# Shaping a minibinder to the cysteine loop of a TusA family sulfurtransferase

A loop cysteine, followed by a proline and a methionine, marks the site studied here on a TusA family sulfurtransferase from Piscirickettsiaceae. The structures and binding effects described below all came from computation, and none was measured in an experiment.

Target sequence: MPEALEIDATGLKCPMPVIKLQQQVRRCEPGQLLKLLTTDKAAEKDVRSWCRLNRHDFLSIETLSQHQLLTIRVNAKES

Starting minibinder, 78 residues: SEELMKFYMELYAEVKKVLKKNDKKEAKRKAKKILRKRIARFLKENGIDDEKVFKEMYEDIKAGVRILMERIFGEDDD

This is the structural model for those sequences.
Amino acid sequence: MPEALEIDATGLKCPMPVIKLQQQVRRCEPGQLLKLLTTDKAAEKDVRSWCRLNRHDFLSIETLSQHQLLTIRVNAKES
Amino acid sequence: SEELMKFYMELYAEVKKVLKKNDKKEAKRKAKKILRKRIARFLKENGIDDEKVFKEMYEDIKAGVRILMERIFGEDDD
Repeated sequence: MPEALEIDATGLKCPMPVIKLQQQVRRCEPGQLLKLLTTDKAAEKDVRSWCRLNRHDFLSIETLSQHQLLTIRVNAKES
Repeated sequence: SEELMKFYMELYAEVKKVLKKNDKKEAKRKAKKILRKRIARFLKENGIDDEKVFKEMYEDIKAGVRILMERIFGEDDD
């Protein structure tokens, strides 16, 4: 079973959290869960846009006092 | 790698300046020119001459530019 992979994007500003997701997805099989840790308050909007553009699933966001934890699921990219 | 991350950070800093100084259409045109030029230079400096690698990097970086454009000009398909 694929476990969630955690990506540390704390301290990074737009659009770098998305770029870290993009890079990790190339190494993922469909169905992989990715958890992105961010401190940029706009990262949720960026990641939602990125998921829509790449047809991945935005599953959840957990907002903590100093950061956000975003969970997405990788889908197969049609070619 | 640390070199690739530095490349991305510098590229997006340059793109941000262009997006803030221009209207949406001009900014998009200038950003695309910057991307092609900088990616080609980066690959050449690293001894990479592979069209597939160029296209992959271009698509990754374009995704980030799309995010920046939505932040500065507003999101949507209008």

The binder's first helix lay against target P15, M16 and I19, beside the cysteine, C14. Its third helix ran from target Q22 and R26 across to D46, S49, R52 and L53. Each variant was made from, and compared with, the best design up to that point, called the parent sequence.

## The end of helix 3 and the adjoining loop

The first variant combined R71Y with E75Q. Binder R71 had rested against target C14 and formed a salt bridge with D46, while binder E75, in the loop, only grazed target S49 and R52. Predicted affinity decreased sharply, and the pair was discarded. The variant could not be placed reliably on the target. Losing the salt bridge was a plausible cause, although this variant alone could not separate the two mutations.

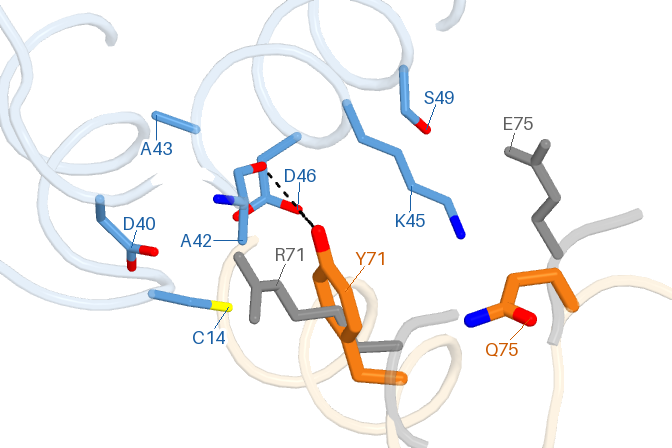
R71Y and E75Q near target C14, D46 and S49, with old side chains in gray, new ones in orange and target residues in blue. Each close-up shows one of several predicted models, with close polar atoms joined by dashes; the text goes by what most predictions agree on, which may be fewer bonds.

## Along the target's helices

Y8M came together with E75H. Binder Y8, on helix 1, had lain against target M16 and I19, and E75 had sat at the fringe of the site. The pair was predicted to be tolerated, with no clear gain, so the parent sequence stayed. Binder M8 kept the same partners and H75 hydrogen-bonded to target R52, suggesting that a flexible hydrophobic side chain could stand in for the ring at position 8.

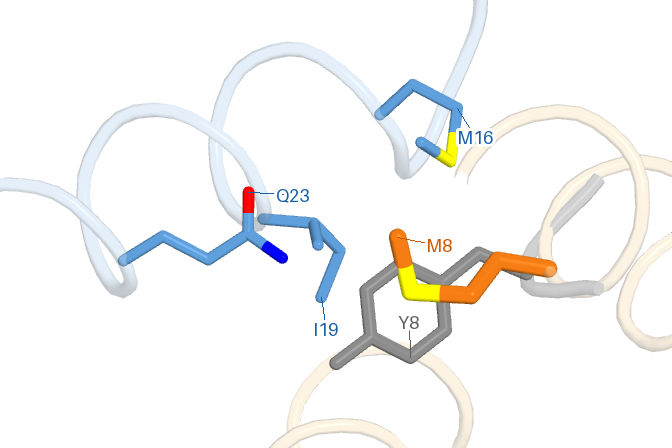
Y8M beside target M16, I19 and Q23.

The next variant carried D60N on helix 3 and E75Y in the loop. Binder D60 had touched target Q22 and formed a salt bridge with R26. Predicted affinity hardly moved, and neither mutation was kept. N60 still touched target R26 and made a backbone hydrogen bond with Q22, while Y75 found no lasting partner. The bridge from binder E70 to target R52 also disappeared, but new helix 1 contacts with target M16 and K20 may have offset the losses.

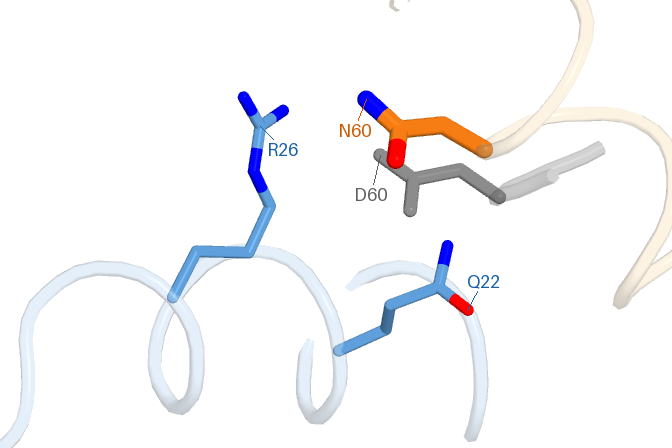
D60N with target Q22 and R26.

R66H changed a helix 3 arginine that had leaned on target L53. This variant was a poorer predicted binder and was dropped. H66 made no stable contact, and binder E70 lost its bridge to target R52. Histidine was probably too short to replace the arginine, whose long aliphatic stem can cover a leucine.

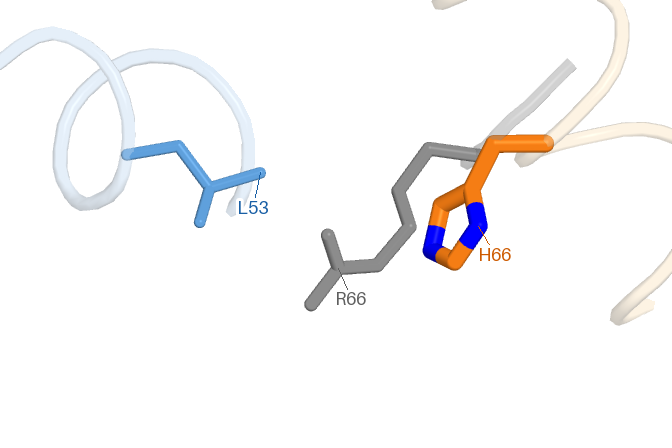
R66H next to target L53.

## Around the cysteine loop

K16H and L68F altered both helices where they met the target loop. Binder K16 had hydrogen-bonded to the backbone of target C14, and binder L68 had touched target P15. The variant was predicted to bind about as well as the parent sequence, which was retained. H16 lost contact, whereas F68 reached both C14 and P15. The larger ring may have compensated for the missing hydrogen bond and for packing lost elsewhere.

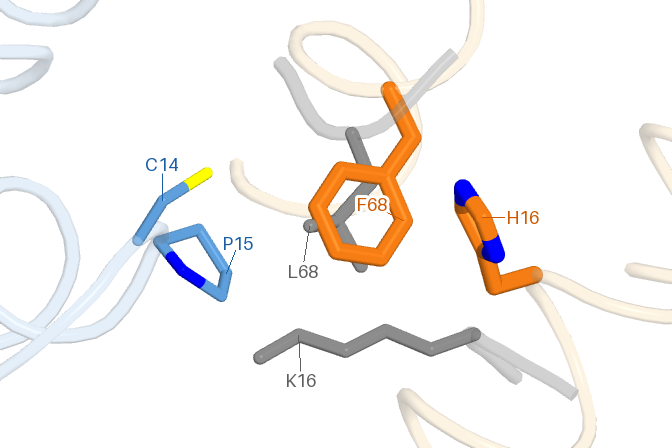
L68F and K16H around target C14 and P15.

R71F, made alone, replaced the binder arginine that touched target C14 and paired with D46. It was predicted to be severely damaging and was rejected, with no dependable bound arrangement emerging. Both aromatic replacements at this position had now fared badly, and this one had no second mutation to blame. The likely explanation was that a neutral ring cannot supply the charge and hydrogen bonds that suit the D46 carboxylate.

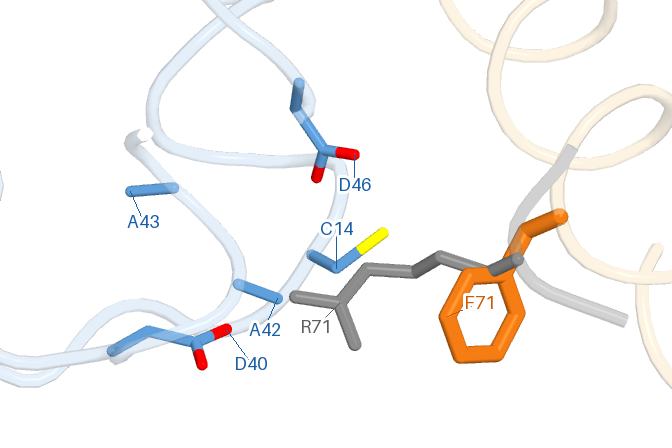
R71F among target C14, A42, A43 and D46.

## The edges of the interface

E75D shortened the binder loop residue that had brushed target S49 and R52. Predicted binding was essentially unchanged, and the parent sequence stood. D75 had no persistent partner, and binder E70 lost its bridge to target R52, while binder M9 reached target M16 and binder R66 hydrogen-bonded to target S49. The rearrangements appeared to balance out.

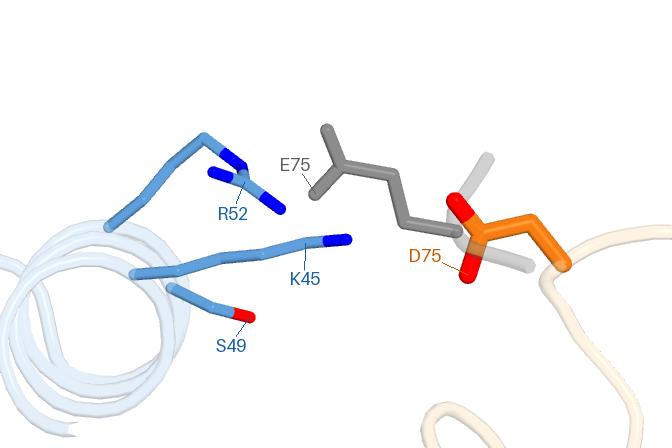
E75D near target K45, S49 and R52.

D60S removed the binder carboxylate that had lain against target Q22 and paired with R26. The mutation was predicted to be tolerated but was not adopted. The serine hydrogen-bonded to Q22, and helix 1 picked up contacts with target M16 and K20. Taken with the asparagine variant, this suggested that a neutral polar residue could serve at position 60.

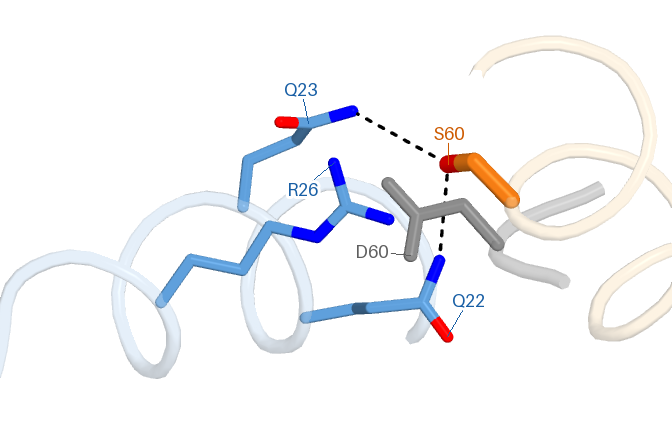
D60S facing target Q22, Q23 and R26.

L4G changed a leucine near the start of helix 1 that had no sustained contact with the target. The variant was predicted to bind more weakly, so leucine stayed. Its placement on the target was uncertain, and direct contacts did not explain the loss. Glycine may have loosened the helix or the binder's own packing.

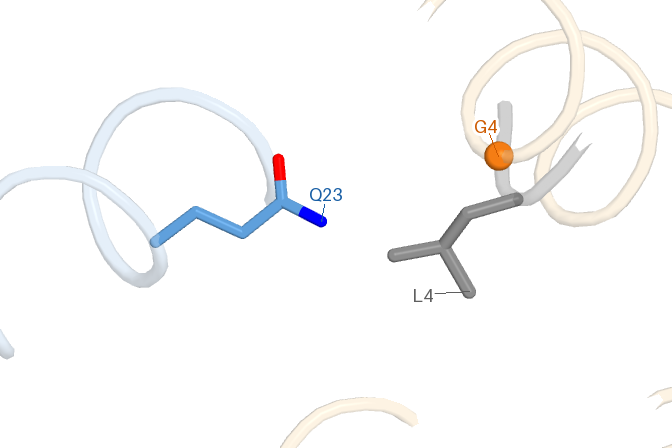
L4G with target Q23.

## Helix 3 across the site

K16I was paired with I67K. Binder K16 had bonded to the backbone of target C14, and binder I67 had nestled against target P15, V18 and D46. The result was a far poorer predicted binder, which was set aside. No reliable complex was obtained. Burying a lysine in partly hydrophobic surroundings was a likely cost, but a contribution from K16I could not be excluded.

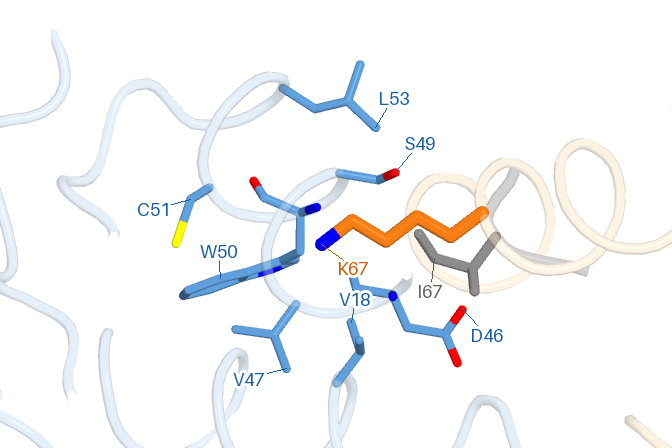
I67K, overlaid on the parent sequence's pose, among target V18, D46, W50 and L53.

I67V trimmed one carbon from that same isoleucine, the one against target P15, V18 and D46. Predicted affinity increased, and this variant became the parent sequence. V67 kept target V18 and D46 and touched W50 in place of P15. Binder E70 also gained contact with target L53, as did binder E75 with target R52. The smaller side chain, still hydrophobic, may have let helix 3 settle closer to the target.

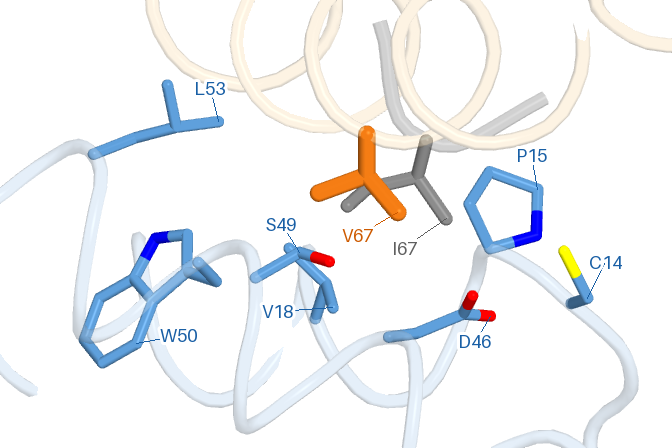
I67V surrounded by target P15, V18, D46 and W50.

E56Q neutralized a helix 3 residue that had lain against target R26 and made a backbone hydrogen bond with it. Predicted affinity stayed level, and glutamate was retained. Q56 still touched R26 without the hydrogen bond, so neither that bond nor the charge seemed to contribute much.

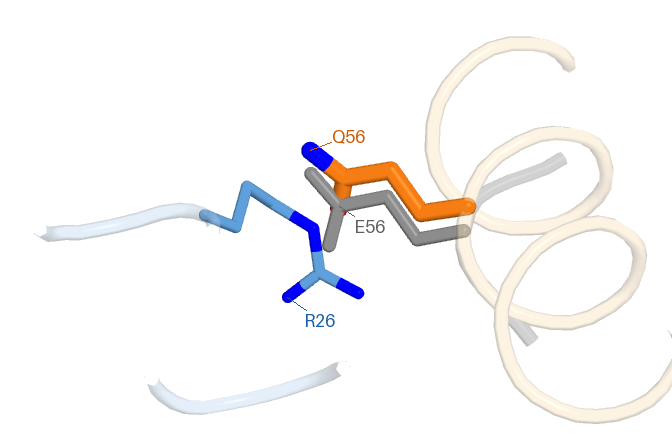
E56Q beside target R26.

E70S and R71S shortened two neighbors on helix 3. Binder E70 had hydrogen-bonded to target S49, paired with R52 and touched L53. In this parent sequence, binder R71 had contacted target C14, bonded to the A42 backbone and paired with D46. The variant was predicted to bind much more weakly and was abandoned. It had no well-defined position on the target, probably because serines could replace neither salt bridge. The result fitted the earlier losses at position 71, leaving the separate cost of E70S unknown.

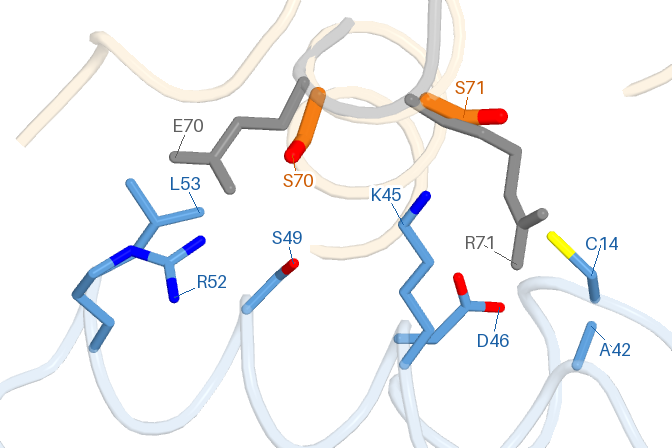
E70S and R71S, overlaid on the parent sequence's pose, near target C14, D46, S49 and R52.

E59D shortened a helix 3 glutamate that had only skimmed target Q22 and R26. It was predicted to be neutral and was not carried forward. D59 kept just a glancing contact with Q22, consistent with a position too peripheral to matter much.

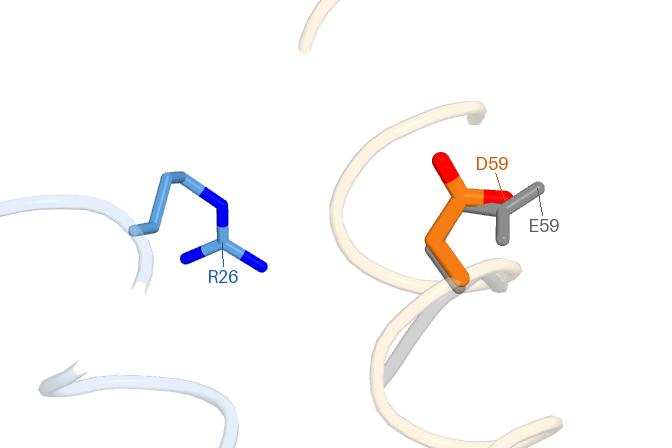
E59D near target R26.

## Helix 1 and the binder's periphery

M5E was combined with E75D. In the parent sequence, binder M5 had touched target L12 and M16, and binder E75 had rested on target R52 and formed a salt bridge with it. The pair was predicted to be strongly advantageous, and both mutations joined I67V in the parent sequence.

E5 kept the contact with target M16 and added a salt bridge to target K20, while D75 let go of the target. Binder M9 now reached target M16, and binder D60 hydrogen-bonded to target Q23. Binder Y12 shifted from target M16 and I19 toward C14, and binder K16 lost its bond to the C14 backbone. Glutamate plausibly suited position 5 because its stem could lie against methionine while its tip met lysine. E75D alone had been neutral in the starting design, which pointed toward M5E, but M5E was never tested by itself.

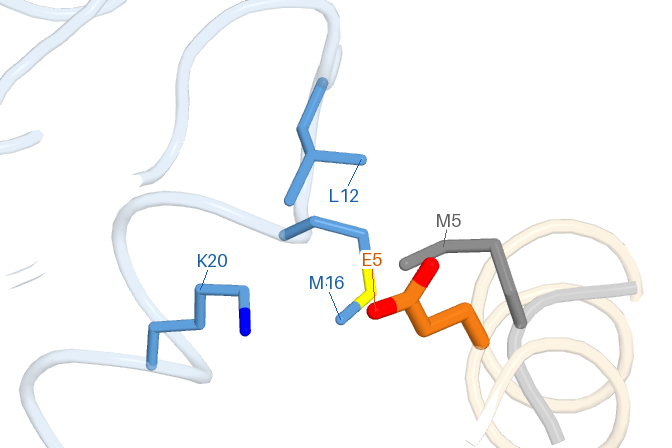
M5E alongside target L12, M16 and K20.

Another variant joined E59D to F73H, both on helix 3. Binder E59 had been in faint contact with target Q22 and R26, and F73 had no regular partner on the target. Predicted binding was about the same, so the parent sequence was kept. D59 grazed the same residues and H73 stayed out of the interface, which probably explained the lack of effect.

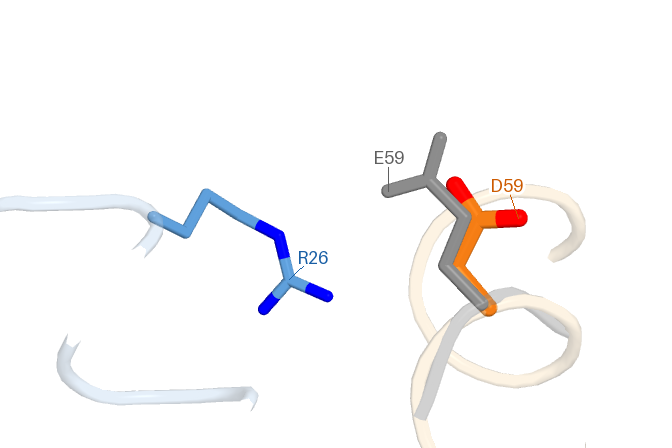
E59D shown with target R26.

V18A and K20E changed two residues on the binder's first helix, neither of which had engaged the target. They were predicted to be tolerated, without earning a place in the parent sequence. Neither new side chain made a stable contact, so these positions were presumably too far from the site to influence it.

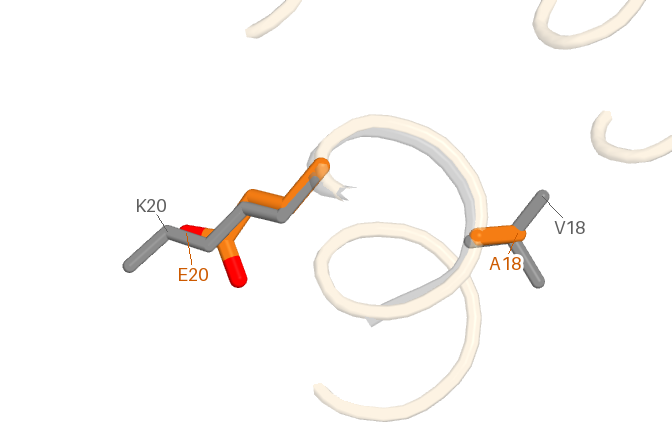
Binder mutations V18A and K20E, with no target residue close enough to be drawn.

## The interface as a whole

The best design carried M5E, I67V and E75D. It was predicted to bind far more tightly than the starting design, and its interface was modelled with confidence.

Final sequence: SEELEKFYMELYAEVKKVLKKNDKKEAKRKAKKILRKRIARFLKENGIDDEKVFKEMYEDIKAGVRVLMERIFGDDDD

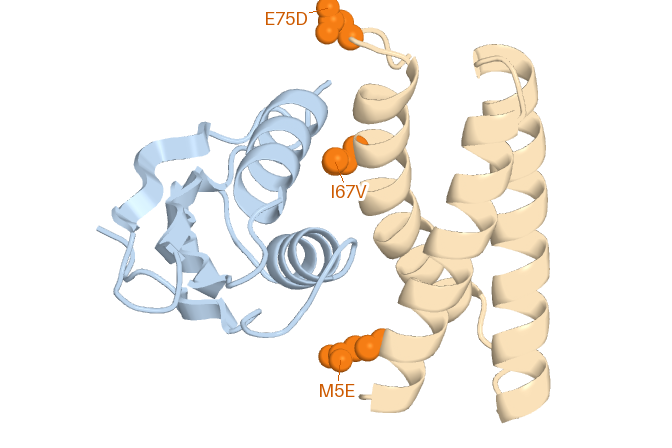
The final complex, with the target in pale blue, the binder in pale orange and the side chains that differ from the start as orange spheres.

On helix 3, the predictions favored arginine at binder position 71 to pair with target D46, and a compact hydrophobic residue at 67, where valine against target D46, S49 and W50 did better than isoleucine. They also preferred arginine over histidine at 66, beside target L53. Binder E70 engaged target S49 and R52, although its salt bridge could disappear with little net change.

On helix 1, the favored design covered target C14, P15, M16 and I19 with binder Y8, M9 and Y12, and placed a glutamate at position 5 within reach of target K20. Methionine also appeared acceptable at 8. Elsewhere, binder positions 56 and 60, near target R26, accepted neutral polar residues, and positions 18, 20, 59, 73 and 75 appeared permissive.

The predictions argued against replacing binder R71 with an aromatic residue or putting glycine at position 4. With less certainty about the individual mutations, they also disfavored serines at 70 and 71, and lysine at 67 alongside isoleucine at 16.